# A minibinder against a bacterial heme NO-binding domain

The surface we are covering belongs to a bacterial heme NO-binding domain-containing protein. It is built from several helices and nearby loops, with aromatic, aliphatic and charged side chains. Our binder has 64 residues in four helices. Every structure and binding effect here is computed, not measured in a laboratory.

The target sequence: MYGLVNKAIEKMVRSHFNDATWEAIKQKAEIKTEAFISMEGYPDELTYRLVGAASEVLELSPADVMHAFGKYWVQFTAQEGYGELMEMNGEDLPEFLENLDDLHARVGVMFPKLKPPSFDCDEADEEELTLHYHSERDGLAPMVMGLVEGLGERFETEVDINQTHSREEGADHDQFSVKYRVKCPFH

The starting binder: SELEERAMEAFREFIEEPTEENLERFISAALEAARNGSEAAQKFLEFLLGDLEELEEIVREADQ

The predicted pose of the binder on its target:
């Protein structure tokens, strides 16, 4: 994985907890690296050790760590001028997910060897949708749930997402029930 | 940076006219910016595509 991923985990921990918690995680994961370099490749196993160590130190399940990371990842990657460009891709959560899925489909046609994930949305009504998630990677369902929640925050939309079908439990692909509502702006 | 500004403009052009040519221009410009130290371009590509390492290898092979 690129060092950007490990850097995002570090920043999430320092931001949501503290520097001492990050040092404890790094020590438990047996990581000697002083700083992650965004465009350098690191062994995937290093990232897995970070998640496992974070799970132990934070007293969260690995799924909860992945979920928290997915939510943080939206904010971490949307920083600077590109956050505005993300918003140009859709004005609300359902539109953004649909346009993102269309982008992935176009990339898949242009680069046939690249197998981007798909996010097919069945729009049941204005307050709920079914999200169909297809990916070549395993174990990402909790992270997808966090990503959808993080996108909800960007669109000032409250999200309640639950997994209804699991690839790890034998389903063809992961499916989620996504209930959402635009937050009332006045308090 | 000038490379970041080019990538951002290429994405705007793709959003306005979503052709394969405009998508390819965006991806190439964003990869160039990321290779030259733009963390912002790397973040944007990783968020949009989720598999930057594989994409970079595919693009590199196509340039040969």
């Amino acid at each position: 994985m690129y060092g950007l991923v490990n850097k995002a985990i570090e920043k999430m921990v320092r931001s949501h907890f503290n520097d001492a918690t990050w040092e404890a995680i790094k020590q438990k994961a047996e990581i000697k690296t002083e700083a992650f370099i965004s465009m350098e490749g690191y062994p995937d196993e290093l990232t897995y050790r970070l998640v496992g160590a974070a799970s132990e130190v934070l007293e969260l399940s690995p799924a909860d760590v992945m979920h928290a990371f997915g939510k943080y990842w939206v904010q971490f990657t949307a920083q600077e001028g590109y956050g505005e460009l993300m918003e140009m891709n859709g004005e609300d959560l359902p539109e953004f997910l649909e346009n993102l899925d269309d982008l992935h489909a176009r990339v898949g046609v242009m680069f046939p060897k690249l197998k981007p994930p798909s996010f097919d949305c069945d729009e049941a009504d204005e307050e709920e949708l079914t999200l169909h998630y297809h990916s070549e990677r395993d174990g990402l369902a909790p992270m997808v749930m966090g990503l959808v929640e993080g996108l909800g925050e960007r669109f000032e939309t409250e999200v309640d997402i639950n997994q209804t079908h699991s690839r790890e439990e034998g389903a063809d692909h992961d499916q989620f029930s996504v209930k959402y509502r635009v937050k009332c702006p006045f308090h | 940076s000038e490379l970041e500004e080019r990538a951002m403009e290429a994405f705007r052009e793709f959003i306005e006219e979503p052709t394969e040519e405009n998508l390819e221009r965006f991806i190439s410009a964003a990869l160039e910016a990321a290779r030259n130290g733009s963390e912002a371009a790397q973040k944007f590509l990783e968020f949009l595509l989720g598999d930057l390492e594989e994409l970079e290898e595919i693009v590199r092979e196509a340039d040969q």

Each candidate makes substitutions in the current lead, the best binder so far, and is compared with it.

## Helix 3 and its flanks

We begin with Gln42Glu. The binder's glutamine rests against target Leu4, Ser38 and Met39 and hydrogen-bonds to the Ser38 backbone. According to the prediction, the substitution makes the binder worse at holding the target. No reliable pose emerges; perhaps glutamate cannot replace the amide as a hydrogen-bond donor.

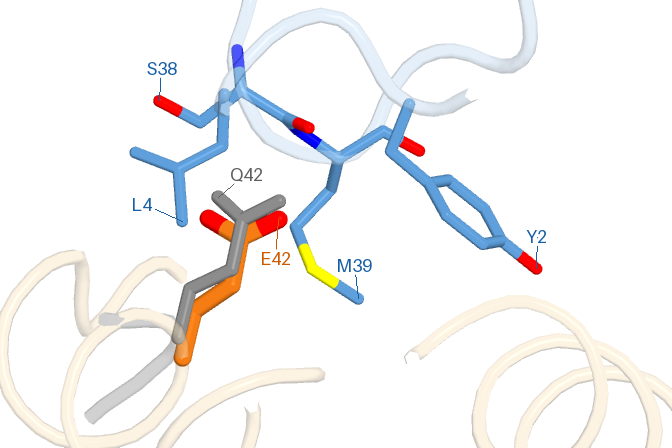
Gln42Glu near Leu4, Ser38 and Met39, with the old side chain gray, the new one orange and target residues blue. The close-ups each come from a single predicted structure, whose polar contacts are dashed; the text counts only contacts that most of the models share.

Next comes Phe11His/Ala34Glu, where phenylalanine touches target Leu85 and alanine touches Met39. Given this pair, the model would expect greatly diminished binding. Docking becomes uncertain. Both substitutions put polar groups beside hydrophobic partners, and either could be responsible.

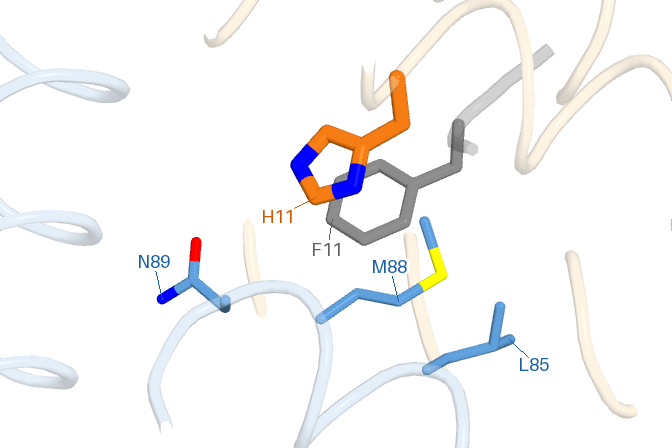
Phe11His beside target Leu85, Met88 and Asn89.

In Asp51Trp/Ile58Lys, the aspartate contacts target Leu114 and forms a salt bridge with Arg137, while the isoleucine meets Phe111, Lys113 and Leu114. The predicted call is worse, with no dependable placement. Losing the bridge could hurt, as could bringing lysine near the target's Lys113.

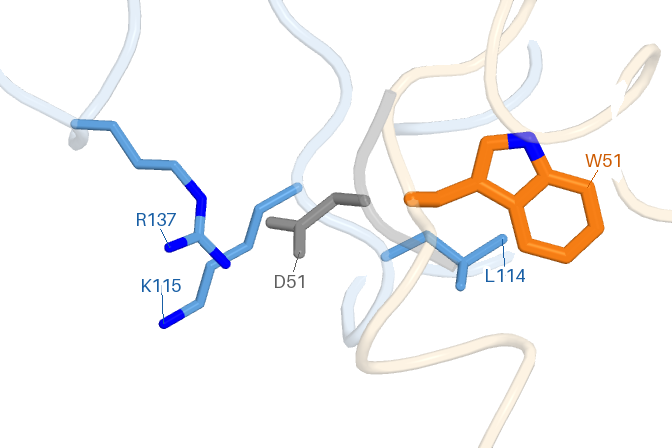
Asp51Trp with target Leu114, Lys115 and Arg137.

Now take Phe44Tyr/Glu54Asp. The phenylalanine nestles among target Tyr82, Leu85 and Met86; the glutamate leans on Leu114. Of the current lead and this candidate, the better predicted binder is the lead. The candidate's pose is unresolved, so a buried hydroxyl and a shortened side chain both remain suspects.

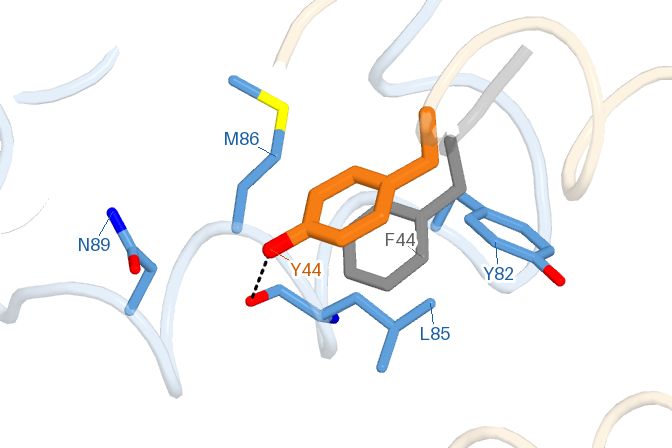
Phe44Tyr among target Tyr82, Leu85 and Met86.

Phe47Gln replaces a ring surrounded by target Val74, Thr77, Met86, Phe96 and Leu151. The prediction makes this binder much worse at holding the target. It finds no convincing fit, probably because a polar amide fills this greasy pocket poorly.

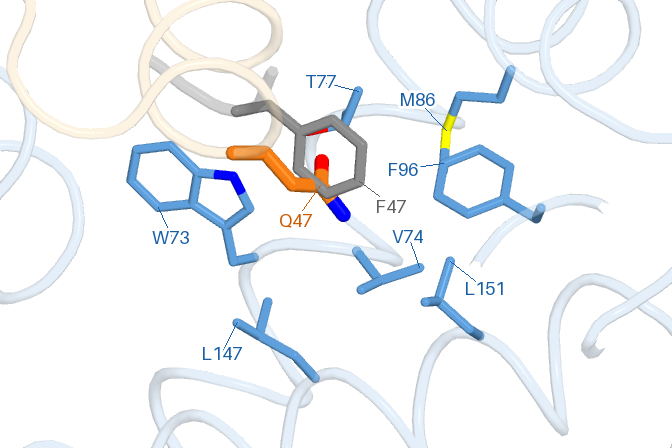
Phe47Gln amid target Val74, Thr77, Met86, Phe96 and Leu151.

Consider Glu24Asp/Leu48Ala. The glutamate touches target Met110; the leucine lies against Leu103, its backbone hydrogen-bonded to His104. Here we would expect diminished binding. The complex is poorly defined, and although both shorter side chains may lose packing, we cannot separate their effects.

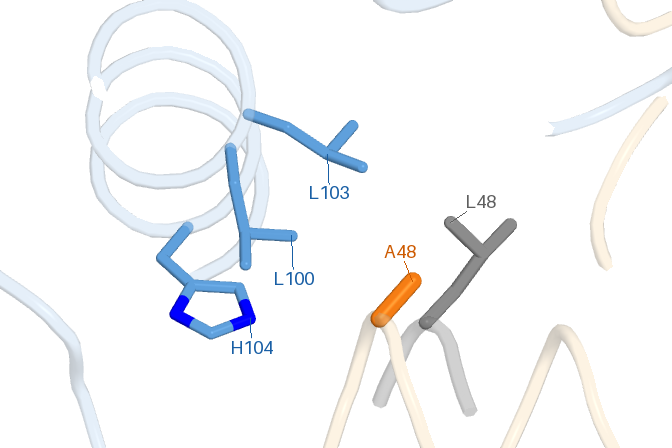
Leu48Ala near target Leu100, Leu103 and His104.

Lys43Pro changes a lysine that runs along target Leu4, Phe76 and Thr77 and hydrogen-bonds to the Phe76 backbone. The computed verdict is worse, without a trustworthy pose. Proline lacks that reach and probably disturbs helix 3.

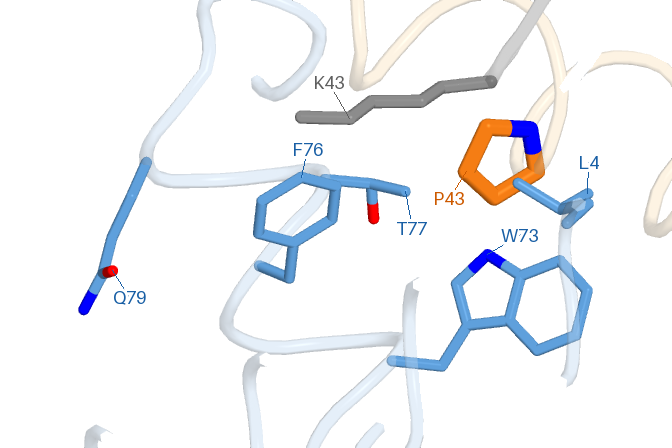
Lys43Pro beside target Leu4, Phe76 and Thr77.

## Around the loop after helix 3

Leu52Ile alters a loop residue resting on target Tyr2. Between lead and candidate, the better predicted binder is the candidate, by a wide margin, and it becomes the current lead. Isoleucine still touches Tyr2. Elsewhere, binder Leu49 picks up target Leu103, and binder Glu53 stops packing against Met1. Branching nearer the backbone may settle the loop, but the contacts hardly explain so large a gain.

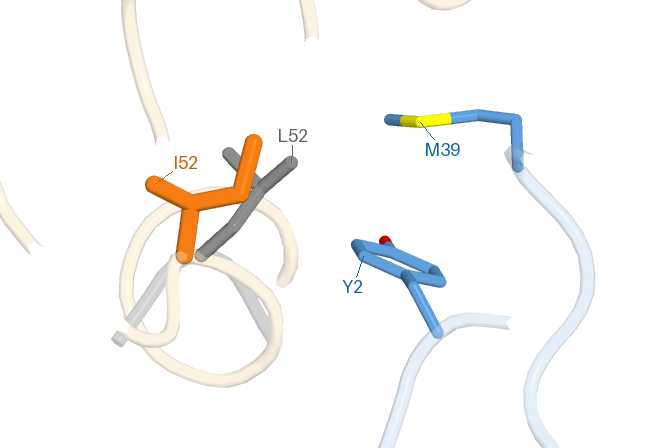
Leu52Ile with target Tyr2 and Met39.

In Arg35Pro/Leu49Asn, the arginine only grazes target Met39, while the leucine contacts Leu103 and Val107. According to the prediction, the pair leaves the binder far worse at holding the target. Its position is uncertain. Proline may distort helix 2, or asparagine may suit the hydrophobic patch poorly.

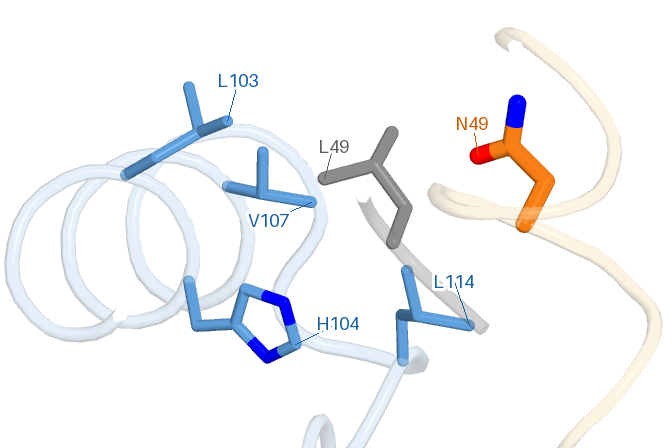
Leu49Asn, laid onto the earlier design's pose, near target Leu103, His104 and Val107.

Leu48Gln returns us to the leucine beside target Leu103 and His104. Given this substitution, the model would expect sharply diminished binding. No clear pose survives. Glutamine has the same backbone, so the likely cost is replacing a hydrophobic side chain with a polar one.

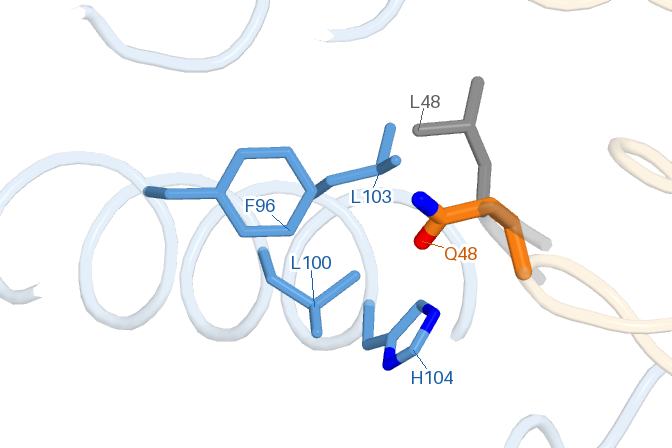
Leu48Gln among target Phe96, Leu100, Leu103 and His104.

Ala40Tyr/Leu48Tyr changes that same leucine and an alanine touching target Tyr82. The predicted call is far worse, and the arrangement is unresolved. Either ring might crowd its site. Together, the candidates at position 48 suggest a preference for leucine's size and greasiness, though only glutamine was tested alone.

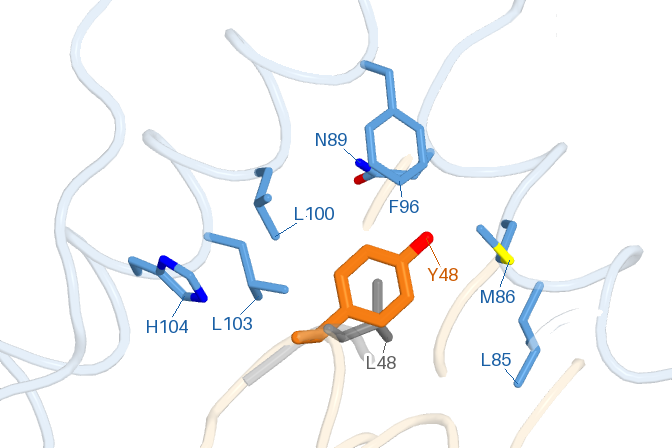
Leu48Tyr with target Met86, Phe96, Leu100, Leu103 and His104.

## Around the rim

Pro18Glu replaces a loop proline whose backbone hydrogen-bonds to target Arg106. Of the two designs, the current lead is predicted to bind far better. Yet glutamate keeps that bond and adds packing and a salt bridge with Arg106. Binder Leu23 and Ile27 gain contacts too, while Glu53 loses its bond to the target's Met1 backbone and Val59 leaves Phe111. Proline's rigidity may be worth more than the new bridge.

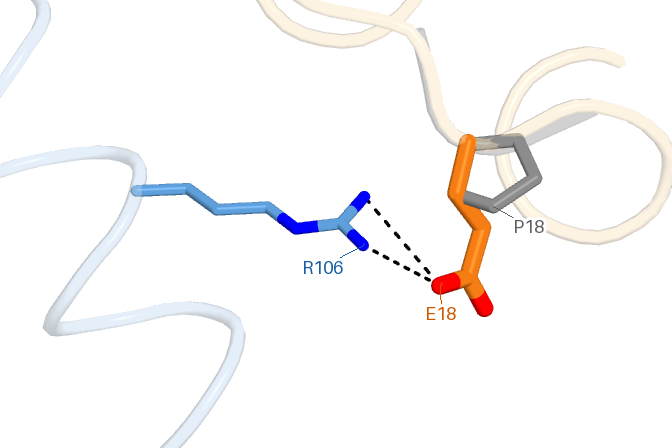
Pro18Glu beside target Arg106.

With Glu46Ile, we change a glutamate lying against target Leu4 and Trp73. The prediction makes the binder much worse at holding the target, with no credible pose. Hydrophobic neighbors alone don't explain this; perhaps the site needs a flexible, unbranched chain.

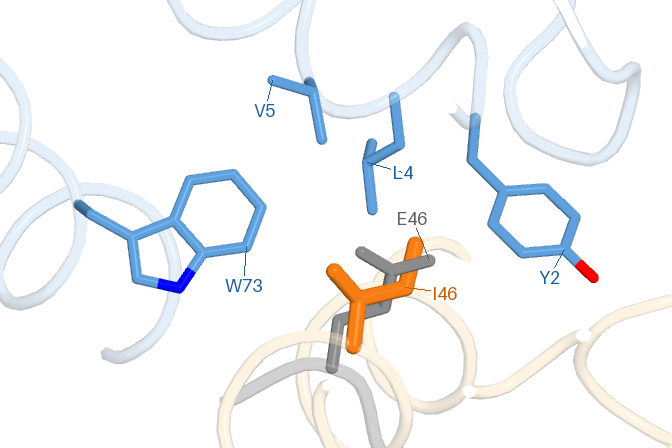
Glu46Ile near target Tyr2, Leu4, Val5 and Trp73.

In Ile27Val/Ile58His, the first isoleucine brushes target Val107 and Phe111, and the second sits against Phe111 and Leu114. We would expect greatly diminished binding from this pair. Both new residues touch Phe111, but histidine misses Leu114. Binder Leu23 gains target Val107, while Val59 and Glu53 again lose their Phe111 contact and Met1 bond. Looser packing along helix 4 is plausible, though neither substitution is isolated.

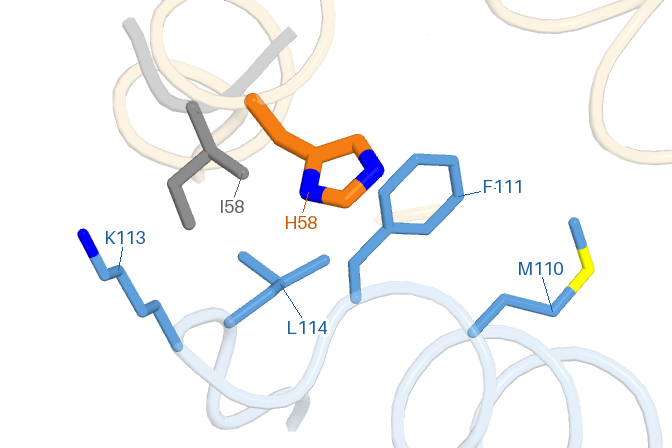
Ile58His with target Phe111, Lys113 and Leu114.

## The face around target Tyr82

Met8Arg/Phe11Trp changes a methionine touching target Tyr82 and Leu85 and a phenylalanine touching Leu85. The computed verdict is better, and both substitutions enter the current lead. Arginine keeps methionine's partners, while tryptophan hydrogen-bonds to the Leu85 backbone. Elsewhere, binder Asp51 and Glu53 gain packing with target Met1, Asp51 approaches the like-charged target Asp44, and binder Arg12 loses Leu85. The new bond may help, but credit belongs to the pair.

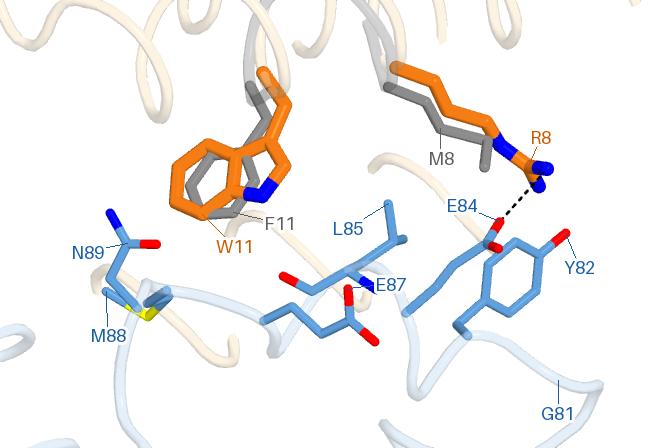
Met8Arg/Phe11Trp near target Tyr82, Leu85, Met88 and Asn89.

Lys43Arg revisits the lysine lying along target Leu4, Phe76 and Thr77. Of lead and candidate, the better predicted binder is the candidate, so we keep it. Arginine preserves that packing, hydrogen-bonds to the Phe76 backbone and forms a salt bridge with target Glu80. Binder Glu4 also gains packing and a hydrogen bond with target Tyr82, despite nearing Glu80's negative charge. Unlike proline, arginine suits a helix, and its broad charged tip probably lets it engage both polar partners.

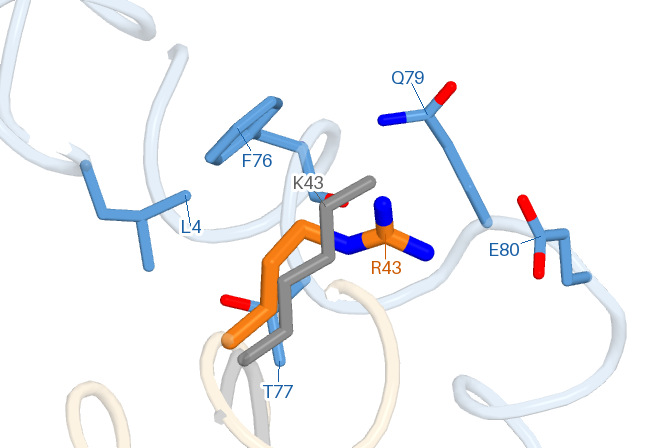
Lys43Arg with target Leu4, Phe76, Thr77 and Glu80.

## What this surface asks for

The best design carries Met8Arg/Phe11Trp/Lys43Arg/Leu52Ile. It has a confidently modelled interface and is predicted to bind far better than the starting binder.

The final sequence: SELEERAREAWREFIEEPTEENLERFISAALEAARNGSEAAQRFLEFLLGDIEELEEIVREADQ

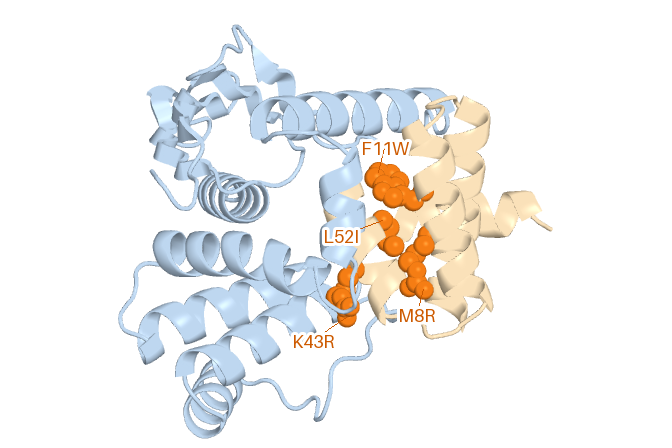
The final complex, with the target pale blue, the binder pale orange and side chains that differ from the start as orange spheres.

The predictions favor a hydrophobic center on binder helix 3: Phe47 in the pocket by target Phe96, and Leu48 against target Leu103. Paired substitutions suggest, less firmly, keeping binder Phe44, Leu49 and Ile58 on their hydrophobic patches and Asp51 opposite target Arg137.

Around that center, they favor the binder's neutral Gln42 by target Ser38, its positive Arg43 by target Glu80, its flexible Glu46, and Arg8 with Trp11 over target Leu85. In the binder's loops, they prefer rigid Pro18 and branched Ile52.

They disfavor polar side chains in the hydrophobic center, proline within helix 3, and trading the loop proline for a salt bridge.